# Nanobody recognition of 1-deoxy-D-xylulose 5-phosphate reductoisomerase

The target is 1-deoxy-D-xylulose 5-phosphate reductoisomerase from Enterobacterales.

Target sequence, possibly one domain of the enzyme: MKQLTILGSTGSIGCSTLDVVRHNPEHFRVVALVAGKNVTRMVEQCLEFSPRYAVMDDEASAKLLKTMLQQQGSRTEVLSGATSRLRYGSA

Starting nanobody, numbered sequentially along the chain: QVQLQESGGGLVQAGGSLRLSCAASGNISGIKWMGWYRQAPGKEREFVAGIFKRNTYYADSVKGRFTISRDNAKNTVYLQMNSLKPEDTAVYYCAAFDVDILRFYWGQGTQVTVSS

Here is the predicted structure of the unmutated complex.
């Protein structure tokens, strides 16, 4: 069982990676999903793959994701990828 | 709009079983998650169970006794409630979530009463 952290999970490479996980559930476990601001897609991915952690680019996106996931029974821990530098830095 | 129609509530003795159903209709293309909440008299509404694709979610208080399942062809979710206790007495609400617009929809509720 390989444990995965998927950066850019809502982008094309991230989605392709998750497709591999979807078809090989005995071999892969998603521990963390990391994305920017696409809360809609992250809600779906978190409910499908039940990661331990989900990370959004900023606090507003993370708060919305946390609220939505909690309301649907998920226990995924939601974090902002915002250290202050990530939230304020386009770097 | 999405309409949720619940059925299967009623009176049952402790230790008994009951099966709730909830059918979704209307503009359901964005409805991916469906689930159940309950509200006992004088208490806040609490999460019971939810389903998304092959994943199921349960409150700790019902885990092992209740089973959620779904018939995607009928857009219907079921809650099989076994080993019922008086503490399970509540109005049970079906819920659905539209992921495209981030909106919850609620049924009218069905009463479940568990007598000793």
């Amino acid at each position: 069982m390989k444990q995965l952290t998927i950066l850019g999970s809502t982008g094309s490479i991230g989605c392709s990676t998750l497709d591999v996980v979807r078809h090989n559930p005995e071999h892969f476990r998603v521990v963390a999903l990391v994305a920017g601001k696409n809360v809609t897609r992250m809600v779906e991915q978190c409910l499908e793959f039940s990661p331990r952690y989900a990370v959004m680019d900023d606090e507003a996106s993370a708060k919305l994701l946390k609220t939505m996931l909690q309301q649907q029974g998920s226990r995924t821990e939601v974090l902002s990828g915002a250290t202050s530098r990530l939230r304020y830095g386009s770097a | 709009q999405v309409q949720l129609q619940e059925s299967g509530g009623g009176l049952v003795q402790a230790g008994g079983s009951l099966r709730l159903s909830c059918a979704a209709s209307g503009n359901i293309s964005g409805i991916k998650w469906m689930g159940w909440y309950r509200q006992a008299p004088g208490k806040e509404r609490e999460f019971v169970a939810g389903i998304f694709k092959r994943n199921t979610y349960y409150a700790d208080s019902v885990k092992g006794r209740f089973t959620i399942s779904r018939d995607n062809a009928k857009n219907t979710v079921y809650l099989q409630m076994n080993s019922l206790k008086p503490e399970d007495t509540a109005v049970y609400y079906c819920a659905a979530f539209d992921v495209d617009i981030l909106r919850f929809y609620w049924g009218q509720g069905t009463q479940v009463t568990v007598s000793s």

All structures and binding effects described here are computational predictions, not experimental measurements.

1. F97W, in CDR3, makes the nanobody much less likely to bind, by the model. F97 lies against target M68 and Q72, whereas the tryptophan design has no reliable pose. The larger ring may not fit there. The starting design remains the reference, the best so far, on which each new design is built.

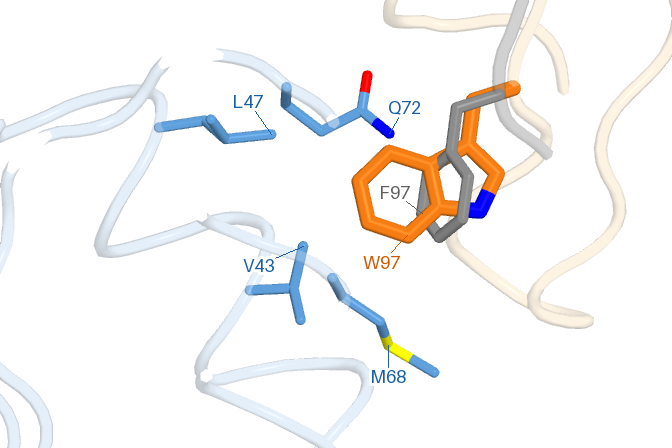
F97W beside target V43, L47, M68 and Q72, with the old side chain gray, the new one orange and target residues blue. Dashes in these pictures mark polar contacts in a single prediction; some don't hold up in repeat predictions, and the text doesn't count them.

2. With V99T and F104Q in CDR3, predicted affinity is much higher. V99 only rests against target E44, while the similarly shaped threonine offers it a hydrogen bond. Q104 exchanges the phenyl ring's contact with target Q71 and Q72 for a hydrogen bond to Q72. Matching polar groups to polar partners plausibly helps, but neighboring contacts also change, and neither mutation can be credited alone. Both enter the reference.

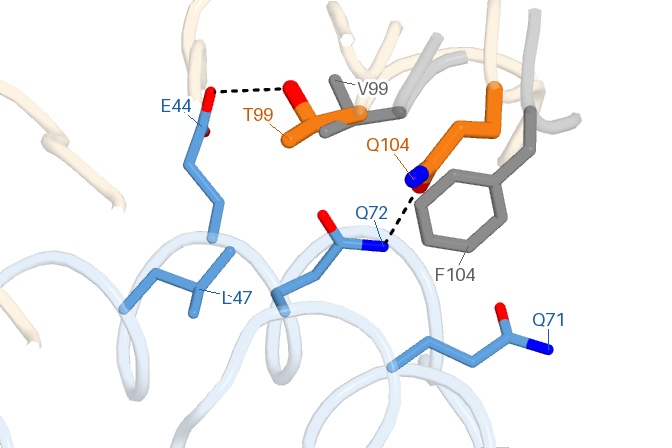
V99T and F104Q with target E44, L47, Q71 and Q72.

3. F97L raises predicted affinity. Leucine keeps the contacts with target M68 and Q72, though it gives up one that F97 has gained with target V43. A smaller, flexible hydrophobic group may settle more easily between these helices than a rigid ring. L97 is carried forward.

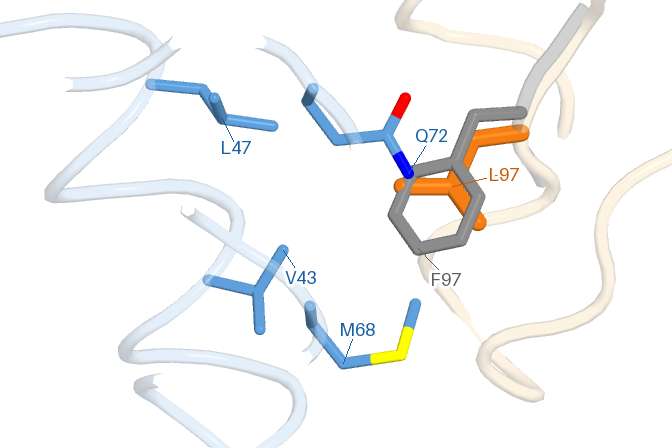
F97L among target V43, L47, M68 and Q72.

4. Predicted affinity is essentially unchanged by S29F, in CDR1. Neither serine nor phenylalanine makes lasting contact with the target, so the added hydrophobic surface apparently has no partner. The reference keeps S29.

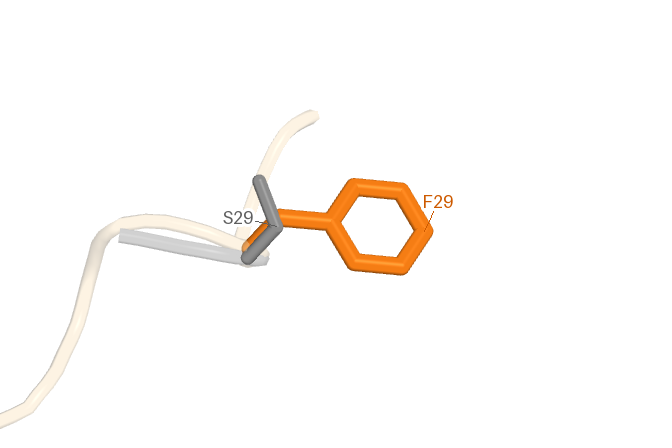
S29F, with no target residue near enough to be drawn.

5. The design with Y57F in CDR2 and D100T in CDR3 is about as likely to bind as the reference, by the model. Without its hydroxyl, residue 57 loses hydrogen bonds to target S50 and the backbone of target C46 and L47, but the ring still lies against L47 and S74. T100 removes a negative charge near target E44 and only grazes target T40. The effects may be small or may cancel. Neither mutation is kept.

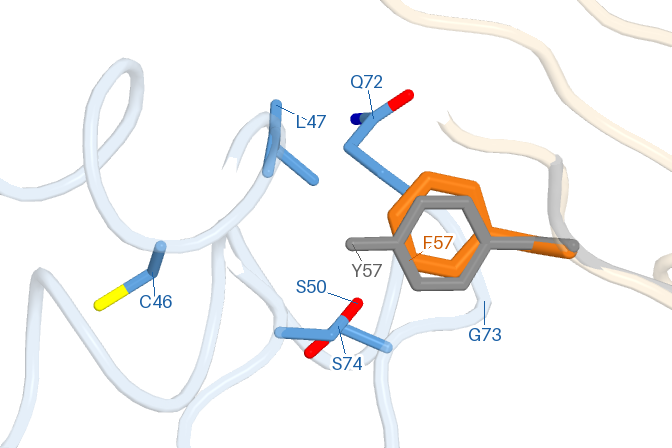
Y57F with target C46, L47, S50, Q72, G73 and S74.

6. R54S, in CDR2, leaves predicted affinity about where it is. The arginine donates a hydrogen bond to the backbone of target R22, while serine makes no persistent contact. That bond seems to contribute little. The reference is unchanged.

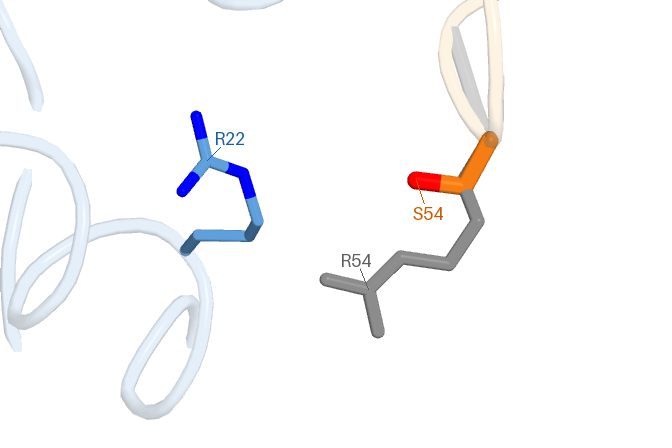
R54S near target R22.

7. For K53W, in CDR2, predicted affinity is much lower. K53 lies along target E48 and forms a salt bridge with it, whereas the neutral tryptophan scarcely reaches E48. The ion pair appears to outweigh any repulsion between the lysine and nearby target R22. K53 stays.

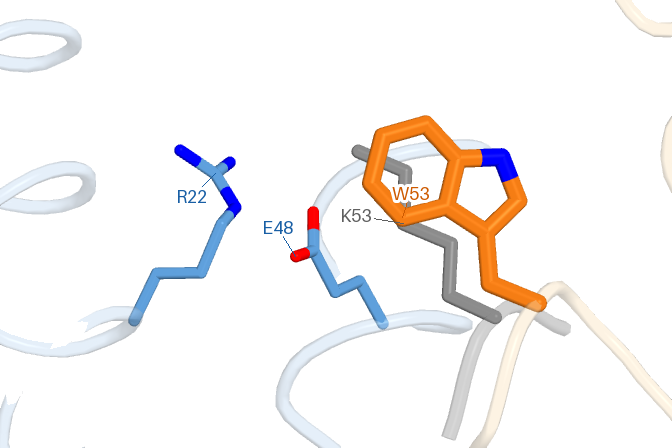
K53W with target R22 and E48.

8. By the model, the T99N design is much less likely to bind. T99 both presses against target E44 and hydrogen-bonds to it, while the asparagine design cannot be placed with confidence. An amide can also donate hydrogen bonds, so threonine's branched shape and shorter reach may matter as well as its polarity. T99 is retained.

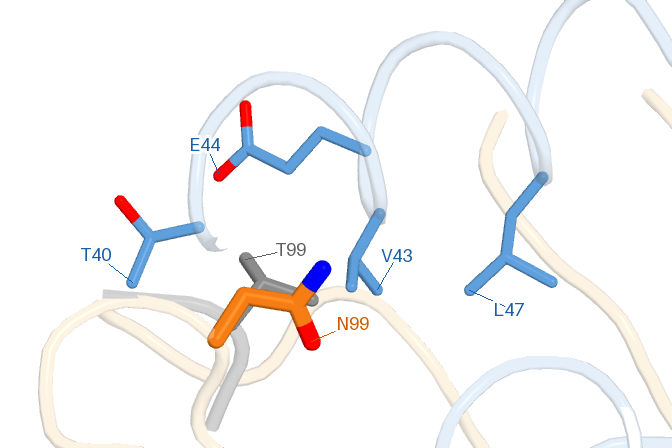
T99N laid onto the earlier design's pose, with target T40, V43, E44 and L47.

9. Restoring two starting residues, through L97F and T99V, lowers predicted affinity. F97 touches target V43, L47 and Q72 but not M68, and V99 meets target E44 without a hydrogen bond. Design 3 already favors leucine at 97, so the cost of valine alone is uncertain. The reference stands.

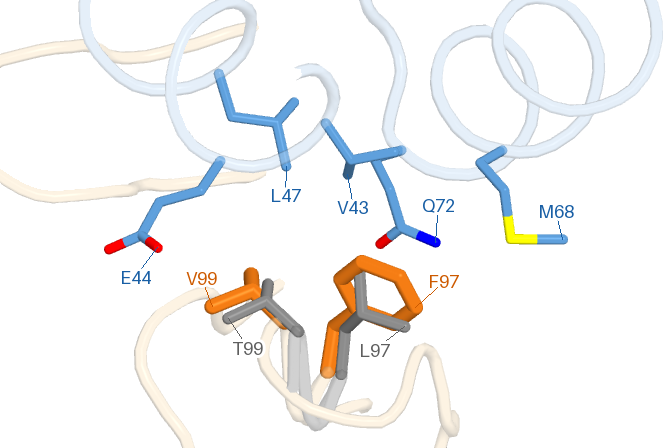
L97F and T99V with target V43, E44, L47, M68 and Q72.

10. L97Q gives a much lower predicted affinity. Leucine sits against target M68 and Q72, and with glutamine no dependable pose emerges. The two are similar in size, which suggests that a polar amide is poorly accommodated beside the methionine. L97 remains.

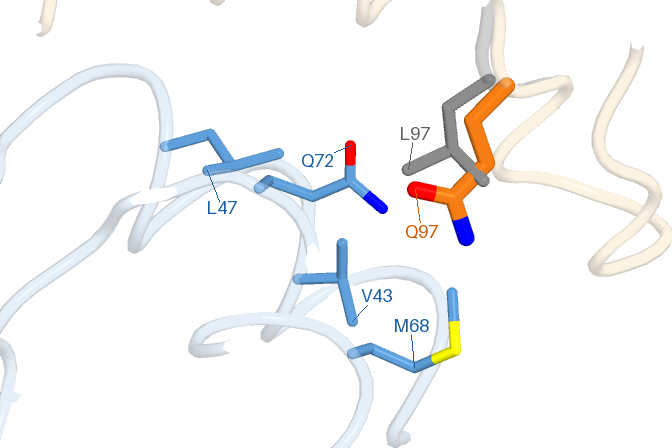
L97Q laid onto the earlier design's pose, with target V43, L47, M68 and Q72.

11. Combining Y57T with L102W, in CDR3, yields a design that is far less likely to bind, by the model. In the reference, Y57 supplies hydrogen bonds and a ring against target L47 and S74, and L102 nestles against target T40, V43 and M68. The variant's pose is uncertain. Threonine may be too short, tryptophan too bulky, or both. Neither is adopted.

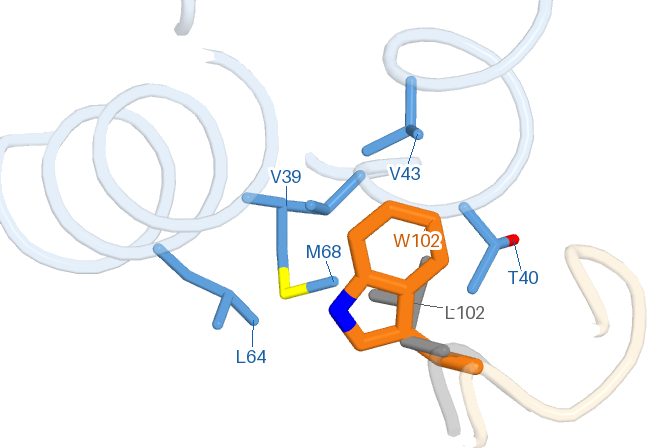
L102W laid onto the earlier design's pose, with target V39, T40, V43, L64 and M68.

12. Predicted affinity is higher with Y57R. The tyrosine's contacts with target C46, L47 and S50 disappear. Arginine instead runs along target S74 and R75 and hydrogen-bonds to the backbone of G73. Its long side chain may suit this loop, whose backbone offers an acceptor. The like charge of target R75 is apparently tolerated, perhaps because nanobody D60 pairs with it. This design becomes the reference.

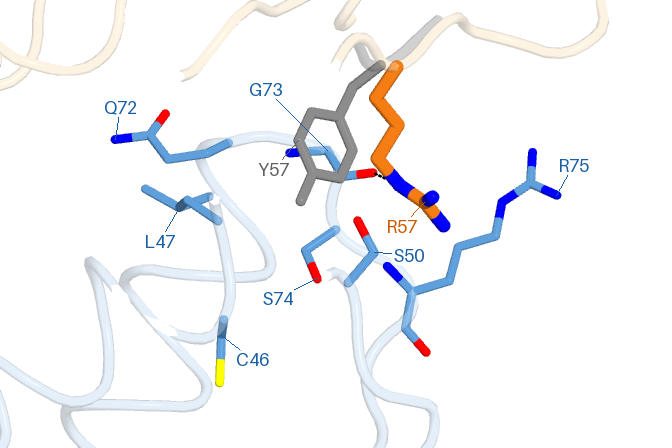
Y57R with target C46, L47, S50, Q72, G73, S74 and R75.

13. W33S, in CDR1, sharply lowers predicted affinity. The tryptophan spans target L47 and Q72. Serine hydrogen-bonds to target Q71 and Q72, but the nanobody shifts, breaking the salt bridge between its K32 and target E44. The large ring probably sets the binding orientation, a role the new hydrogen bonds do not fill. W33 is kept.

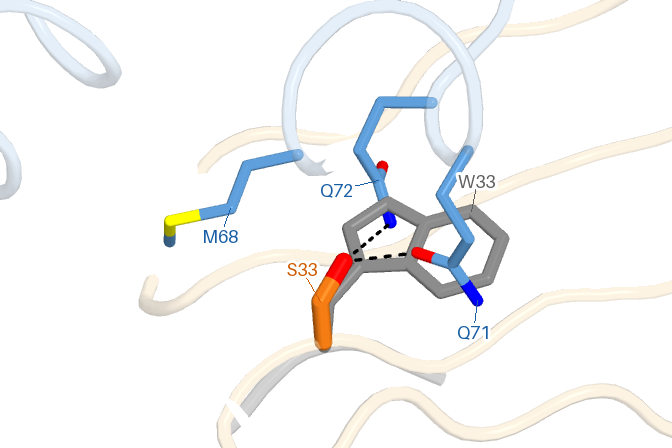
W33S, with the old binder laid onto the new pose, beside target M68, Q71 and Q72.

14. With F52V in CDR2, the model finds binding much less likely. F52 covers target E44, L47 and E48, while valine reaches only the last two. The salt bridges from nanobody K32 to target E44 and from nanobody K53 to target E48 are both lost. The ring thus seems to support the ion pairs on either side of it. The reference retains F52.

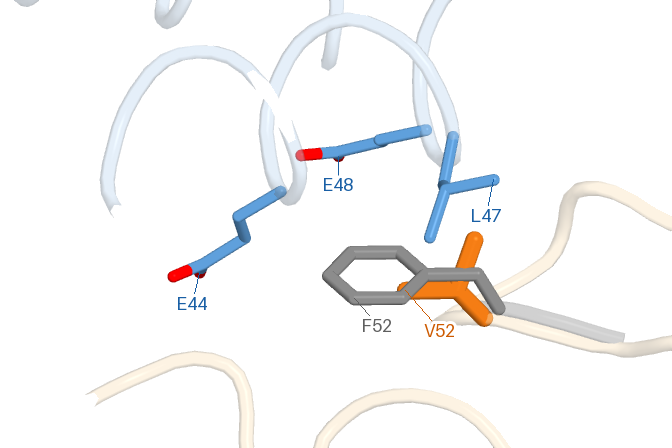
F52V against target E44, L47 and E48.

15. D100E makes no appreciable difference to predicted affinity. D100 sits near the like charge of target E44, while the longer glutamate only brushes target T40. As in design 5, relieving this apparent repulsion brings no evident gain. D100 stays.

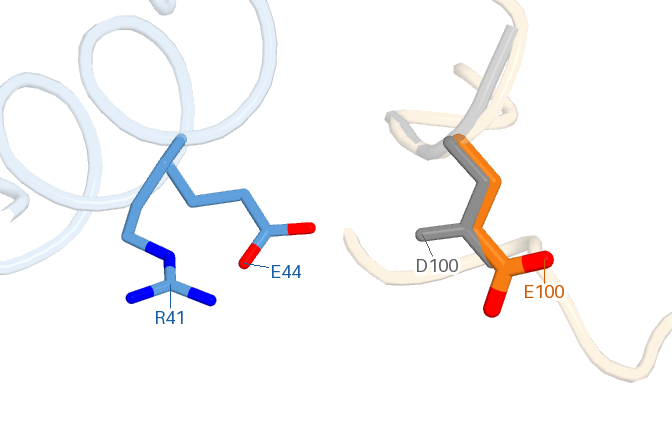
D100E near target R41 and E44.

16. Together, R54Y and T99N make the nanobody less likely to bind, by the model. R54 now has only a glancing contact with target R22, and tyrosine forms no stable contact. N99 rests against target E44 but lacks threonine's hydrogen bond. Designs 6 and 8 point to position 99 as the likelier cause. Both mutations are dropped.

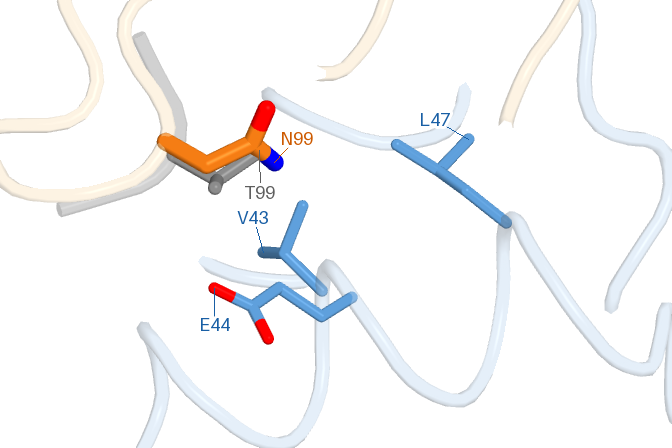
T99N with target V43, E44 and L47.

17. Predicted affinity is far lower for K32H, in CDR1, combined with L97T. The shorter, mostly neutral histidine hardly touches target E44, where lysine forms a salt bridge. T97 gains a hydrogen bond to target Q72 but loses contact with M68, and the nanobody changes position. Either loss could be responsible. The reference is unchanged.

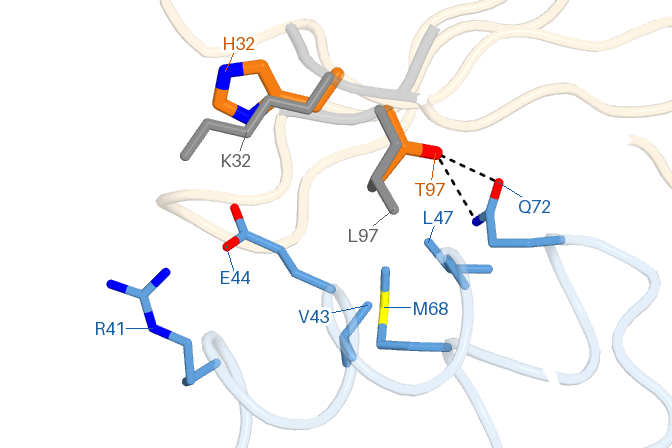
L97T and K32H with target R41, V43, E44, L47, M68 and Q72.

The best design overall is design 12, which carries Y57R, F97L, V99T and F104Q. Its interface is modelled with confidence, and its predicted affinity is much higher than that of the starting nanobody.

Final sequence: QVQLQESGGGLVQAGGSLRLSCAASGNISGIKWMGWYRQAPGKEREFVAGIFKRNTRYADSVKGRFTISRDNAKNTVYLQMNSLKPEDTAVYYCAALDTDILRQYWGQGTQVTVSS

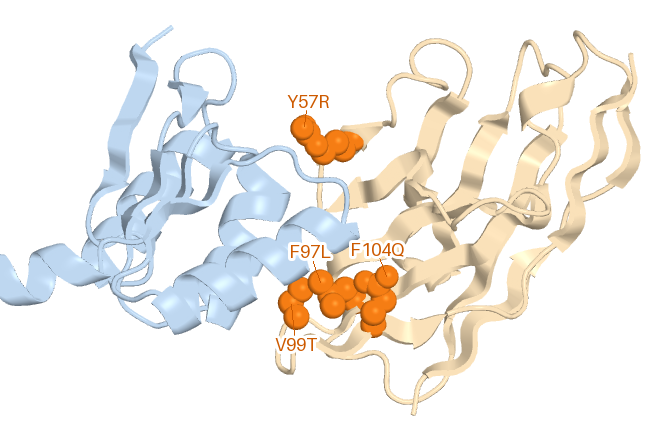
The whole final complex, with the target pale blue, the nanobody pale orange and side chains that differ from the start as orange spheres.

The predictions favor a binder that combines hydrophobic contact with well-placed polar groups. Large aromatic residues, W33 and F52, cover target L47 and its surroundings. Medium-sized aliphatic residues, L97 and L102, meet target M68, although 102 is never varied alone. Target E44 and E48 call for positive partners, supplied by K32 and K53, with the direct evidence strongest for K53. T99 and Q104, favored as a pair, hydrogen-bond to target E44 and Q72, and R57 suits the target loop from G73 to R75.

Nanobody positions 29, 54 and 100 appear tolerant but offer no predicted gain. The predictions disfavor shrinking 33 or 52, replacing K53 with tryptophan, using asparagine at 99, and placing a bulky or polar side chain at 97.